A tryptophan on a strand of the target, an ASCH domain-containing protein from Micrococcales, marked the site addressed by a 73-residue minibinder. All structures and changes in binding described here were predicted by computation, and none was observed experimentally.

Target sequence, possibly one domain of the protein: MSRIATFWAAARAAAPELPEDPPAADRIWGFGATPEHADSLLALVLAGVKTGTASYLWEYEAEGEPLPAAGEYDIILDGSGHPRAVTVTNSVEVVPFDEVTDEHARAEGEDDRSLESWRRIHRDFYEQHVDLARPFASDMPMVCERFRVVFAG

Starting binder: MKIYIYRGGDSLVLSPEKDLKWVLFPRDRLMLVEYVGETDVSDIEKVKAYAKREGYKLWLREEKGKTRRLPSN

In the starting model, binder R29 lay against that tryptophan, target W29, while binder L30 formed a backbone hydrogen bond with target G30. Binder W22 and L24 covered largely nonpolar patches, and binder R27 reached the target's acidic E59 and E63. Each mutant of the binder was compared with the template, meaning the best design up to that point.

D10R/R29L changed an aspartate near the like-charged target D26, and an arginine that bonded to the D26 backbone and lay beside target R27 and W29. The ranking was essentially unchanged, and the template was kept. Binder R10 made a backbone hydrogen bond with target D26, and L29 still touched target W29, so one link to D26 may have replaced another.

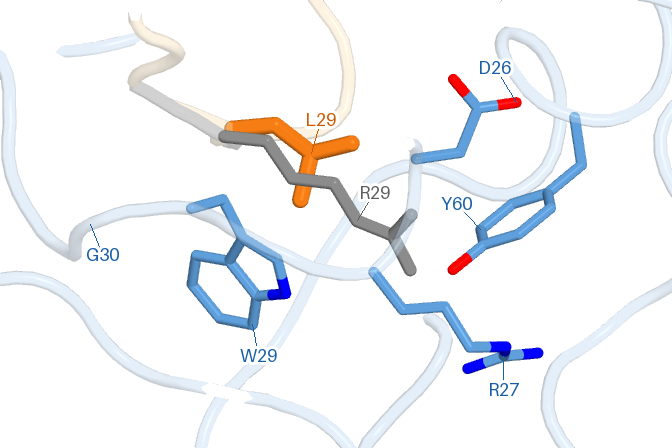
R29L is shown near target D26, R27 and W29, with the old side chain in gray, the new in orange and target residues in blue. Here and below, any dashes link polar atoms that lie close in one sampled model; a bond that most other predictions lack is treated as absent in the text.

R29W/L30V altered the same arginine and its neighboring leucine, which rested on target G30, A33 and T34. The pair was predicted to destabilize the complex severely. No reliable binding geometry emerged, so contacts could not explain the loss or assign it to either mutation.

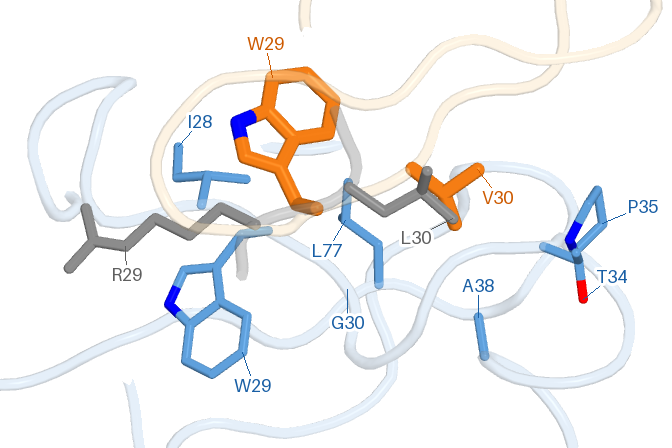
R29W/L30V is shown with target residues including W29, G30, T34 and L77.

M31R replaced a methionine that contacted target D26. This mutant ranked higher and became the template. R31 touched both D26 and W29 of the target, and binder L32 and K66 gained contacts with target G81 and Q128, respectively. A long, positive side chain plausibly suited a position between an acid and an aromatic ring, although no salt bridge was modelled there.

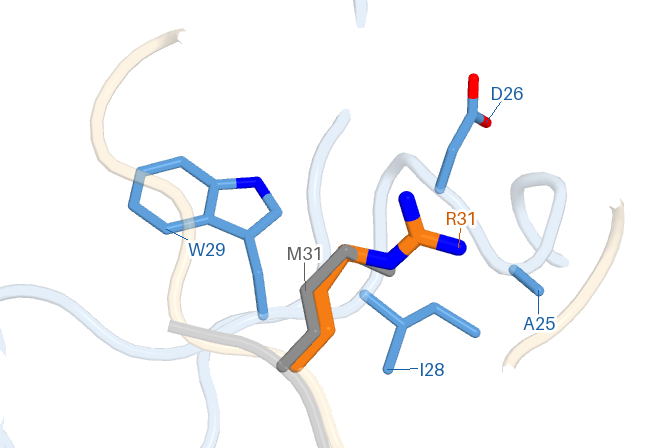
M31R is shown beside target A25, D26, I28 and W29.

W59Y/E62N changed a tryptophan lying against target E63 and a glutamate with no persistent target contact. The modelled interface improved greatly, and both mutations were carried forward. Y59 hydrogen-bonded to target E63, binder R69 gained a bond to the E63 backbone, and N62 grazed target D131. The new hydroxyl and the removal of a negative charge near D131 may both have helped, but their effects were not separated.

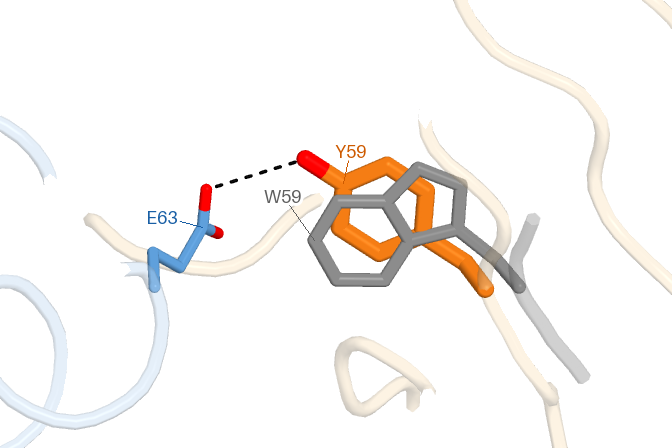
W59Y is shown next to target E63.

In L24S/R69N, the original leucine contacted target A33, F125 and H129, and the arginine bonded to the backbone of target E63. Binding was predicted to weaken sharply. S24 only skimmed target G32 and A33, and N69 scarcely reached E63. Lost nonpolar contact, the lost hydrogen bond or both could have been responsible.

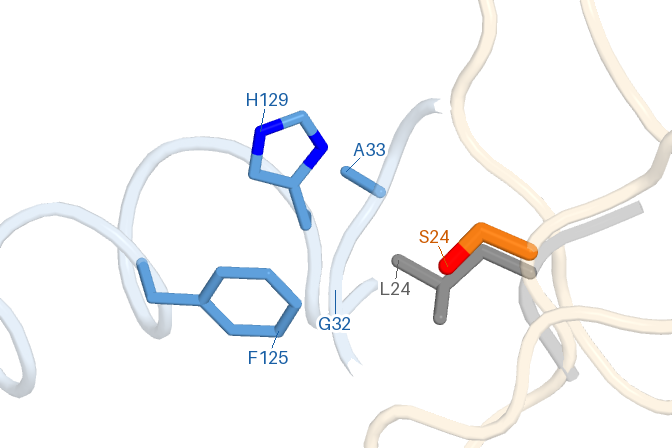
L24S is shown with target G32, A33, F125 and H129.

K21Q/D28Y replaced a lysine at the edge of target S80 and an aspartate that touched target S55, Y56 and F125, close to the like-charged E59. The mutant ranked about level with the template and was not retained. Q21 had no lasting contact, and Y28 kept only target F125. Relief of charge repulsion may have offset the contacts given up.

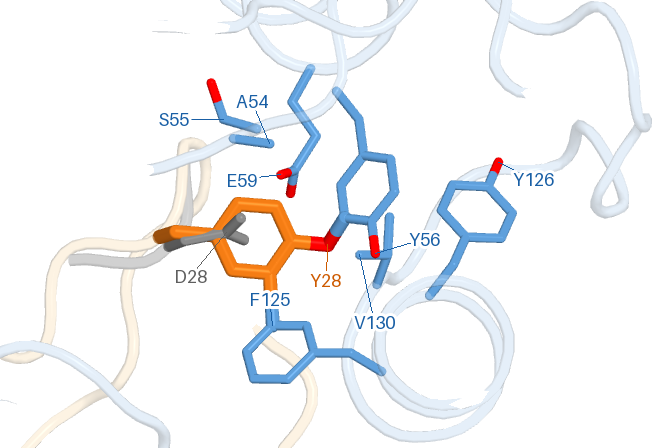
D28Y is shown among target residues including S55, Y56, E59 and F125.

Y59N/R68N substituted the tyrosine bonded to target E63 and an arginine that formed a salt bridge with target D131. The modelled interface deteriorated markedly. N59 made no steady contact and N68 only brushed D131, although binder N62 gained a hydrogen bond to that residue. Asparagine was probably too short to take over either original interaction.

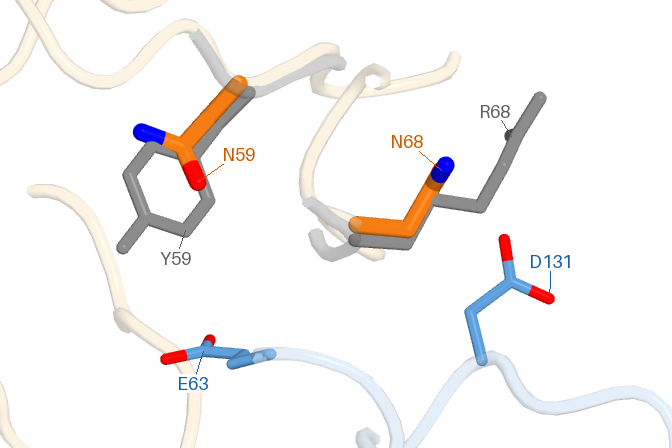
Y59N/R68N is shown with target E63 and D131.

D28G/R31Y changed the aspartate near target E59 and the arginine spanning target D26 and W29. Predicted binding hardly moved, and the template stood. G28 lightly touched target G32, while Y31 bonded to the target D26 backbone and lay against D26, I28 and W29. An aromatic ring appeared to fit at position 31, though opposing effects of the two mutations could have cancelled.

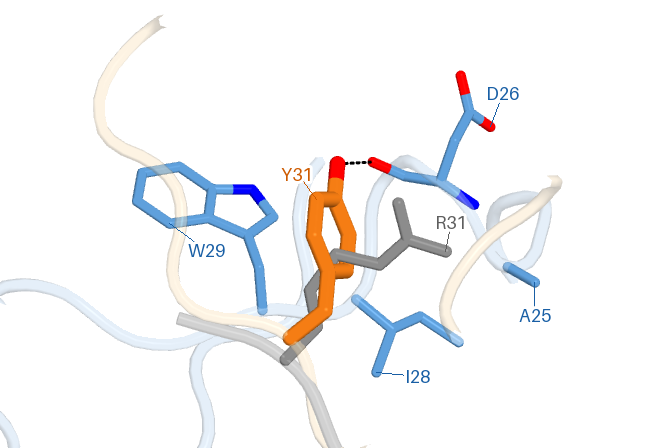
R31Y is shown beside target A25, D26, I28 and W29.

L24A/R27A replaced the leucine on target A33, F125 and H129, and an arginine that contacted target E59, Y60 and E65 and paired with E63. It ranked far lower. A24 retained only marginal contact with target A33. A27 kept the backbone hydrogen bond to target E59 but now lay against F125, H129 and V130, suggesting a shifted pose. The missing leucine contacts and salt bridge were both plausible causes.

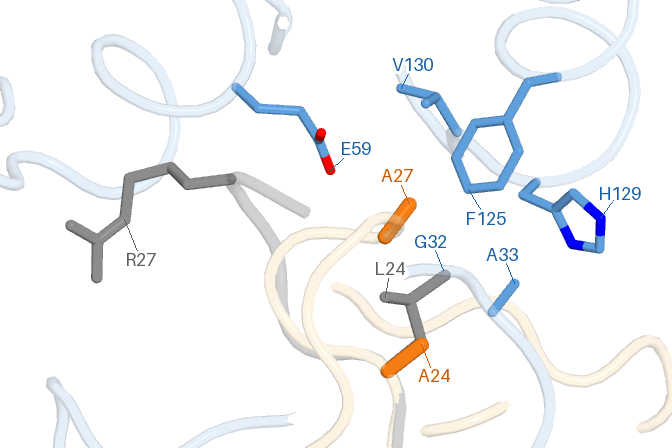
L24A/R27A is shown with the old binder superimposed on the new pose, near target A33, E59, F125, H129 and V130.

P26H exchanged a proline that rested on target E63. This single mutation was predicted to weaken binding. H26 touched target E59 and E63, but the adjacent binder R27 lost its salt bridge to E63 and approached the target's own R27. The proline may have held its neighbor in position, and new links from binder R27 to target Y60 and binder R29 to target D74 evidently did not compensate.

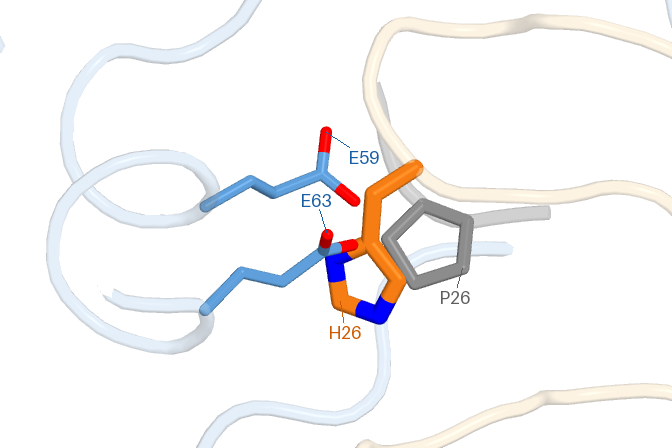
P26H is shown next to target E59 and E63.

P26N/L30T changed that proline together with the leucine covering target G30, A33 and T34. A large destabilization of the complex was predicted. N26 hydrogen-bonded to target E63. T30 kept the backbone pairing with target G30 and added a bond to the G32 backbone, but lost the leucine's packing. The added polar bonds seemed a poor exchange for nonpolar contact, proline rigidity or both.

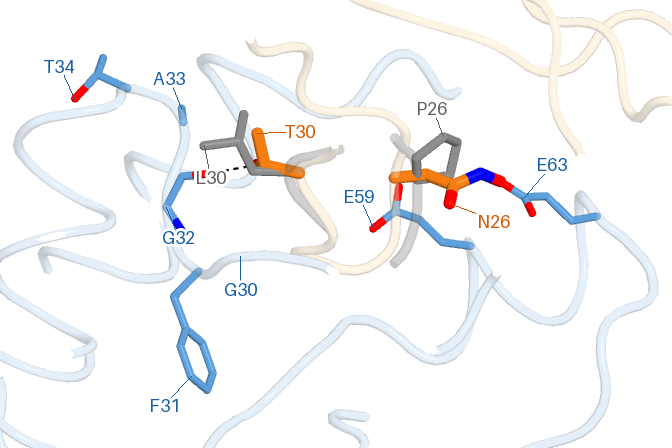
P26N/L30T is shown with target G30 through T34, E59 and E63.

G8N/D28G altered a glycine without a steady partner and the aspartate that touched target S55, Y56 and F125 near E59. The pair was predicted to strengthen binding, and the mutant became the template. N8 grazed target A25, and G28 made slight contact with target W29, G30, E59 and F125. Removing an acid near E59 may have helped, but the earlier D28G/R31Y and K21Q/D28Y had done so without a gain, so neither mutation could be credited alone.

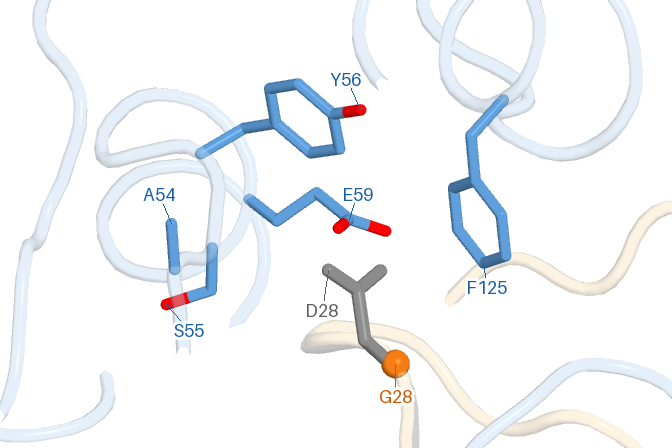
D28G is shown among target A54, S55, Y56, E59 and F125.

D10N neutralized a loop aspartate that had no persistent target contact in this template. The ranking stayed about the same, and the mutation was not adopted. N10 also lacked a partner, consistent with a position of little importance to the interface.

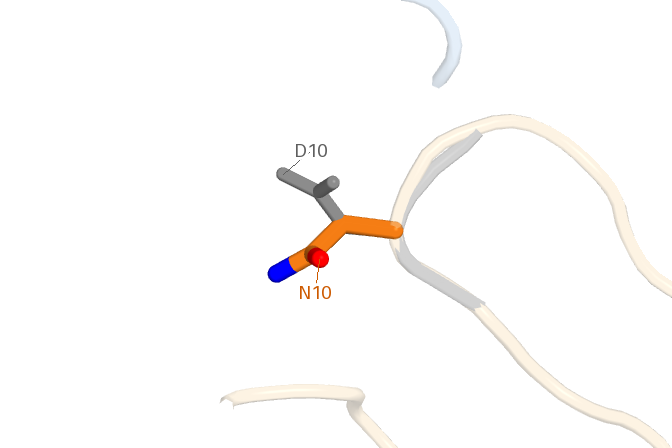
D10N is shown with no target residue near enough to draw.

G9I/R29Y replaced a loop glycine just touching target A25 and the arginine that lay on target W29 and bonded to the D26 backbone. The mutant ranked far below the template. I9 settled against target A25, and Y29 kept contact with W29 but lost the bond to D26, which binder R31 now made. The loop may have needed glycine's flexibility, or the ring may have fitted poorly at position 29.

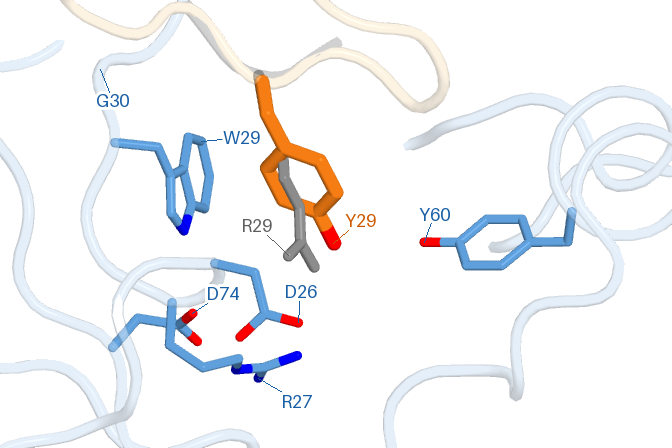
R29Y is shown with target residues including D26, W29, Y60 and D74.

Y50W enlarged an aromatic residue in the binder's helix that made no steady target contact. The modelled interface neither improved nor deteriorated appreciably, and the template was kept. W50 likewise stayed clear of the target, which probably explained the result.

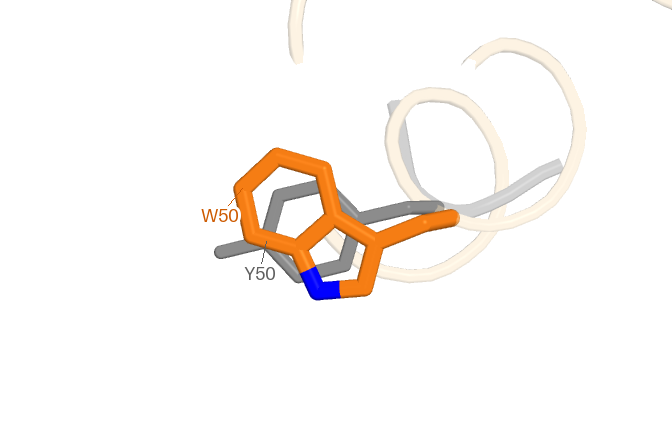
Y50W is shown without target residues, none being within drawing range.

G9I/R29Q again changed the glycine near target A25 and the arginine at target D26 and W29. It was predicted to destabilize the complex. I9 contacted target A25, and Q29 preserved both the D26 backbone bond and the W29 contact, while binder R31 lost W29 and binder W22 lost target L77. The loss was smaller than with G9I/R29Y, suggesting that glutamine fitted better than tyrosine. The shared G9I may have cost both mutants, but it was never tested alone.

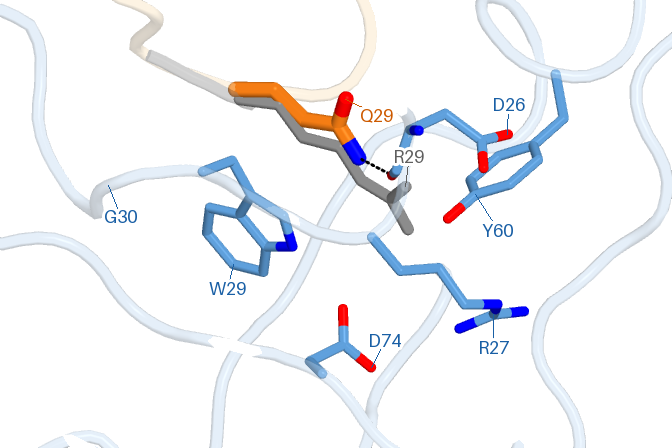
R29Q is shown with target residues including D26, R27 and W29.

L24P/N62D changed the leucine on target A33, F125 and H129 and the asparagine bordering target D131. This mutant ranked lower. P24 retained only target A33, and D62 placed a negative charge near D131. Reduced packing, a proline within a strand and charge repulsion could each have contributed.

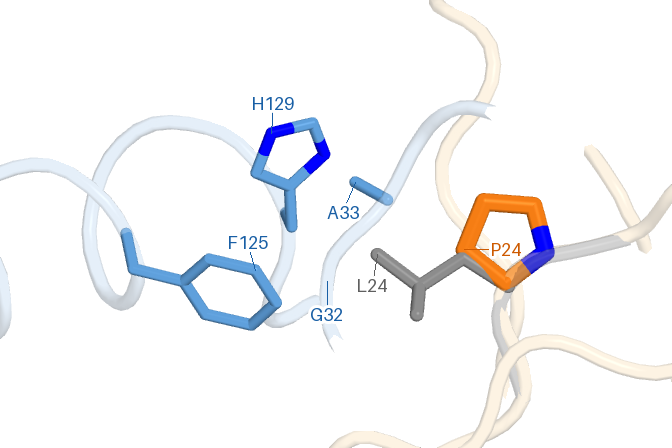
L24P is shown with target G32, A33, F125 and H129.

The best design overall was G8N/D28G/M31R/W59Y/E62N, which ranked far higher than the starting binder and had a confidently predicted interface.

Final binder: MKIYIYRNGDSLVLSPEKDLKWVLFPRGRLRLVEYVGETDVSDIEKVKAYAKREGYKLYLRNEKGKTRRLPSN

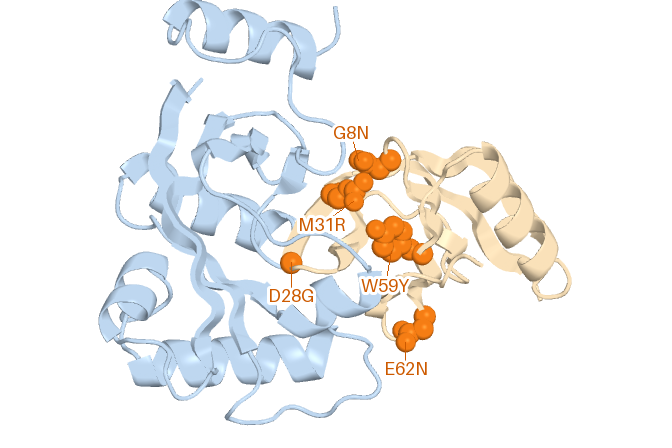
The whole final complex is shown with the target in pale blue, the binder in pale orange and side chains differing from the start as orange spheres.

Taken together, the predictions favored a binder that paired its backbone with target G30 and surrounded that pairing with sizeable nonpolar side chains. Binder L30 covered target A33 and T34, binder L24 reached target A33, F125 and H129, and binder W22, which was never varied, lay on target P35 and L77. Every mutant that replaced either leucine with a smaller or polar residue ranked lower, although each also carried a second mutation.

Around this core, the models favored long, positive or hydrogen-bonding side chains facing the target's acids. Binder R27, Y59 and R69 engaged target E63, binder K57 paired with target D26 and E65, and binder R68 with target D131. Single mutations gave the clearest evidence, supporting arginine over methionine at binder position 31, beside target D26 and W29, and proline over histidine at position 26. The predictions argued more tentatively against acids at binder positions 28 and 62, near target E59 and D131, against aromatic rings at position 29 and against isoleucine in place of G9. They also disfavored the mutants that shortened the side chains reaching target E63 and D131, whereas the changes tried at binder positions 10 and 50 made little difference.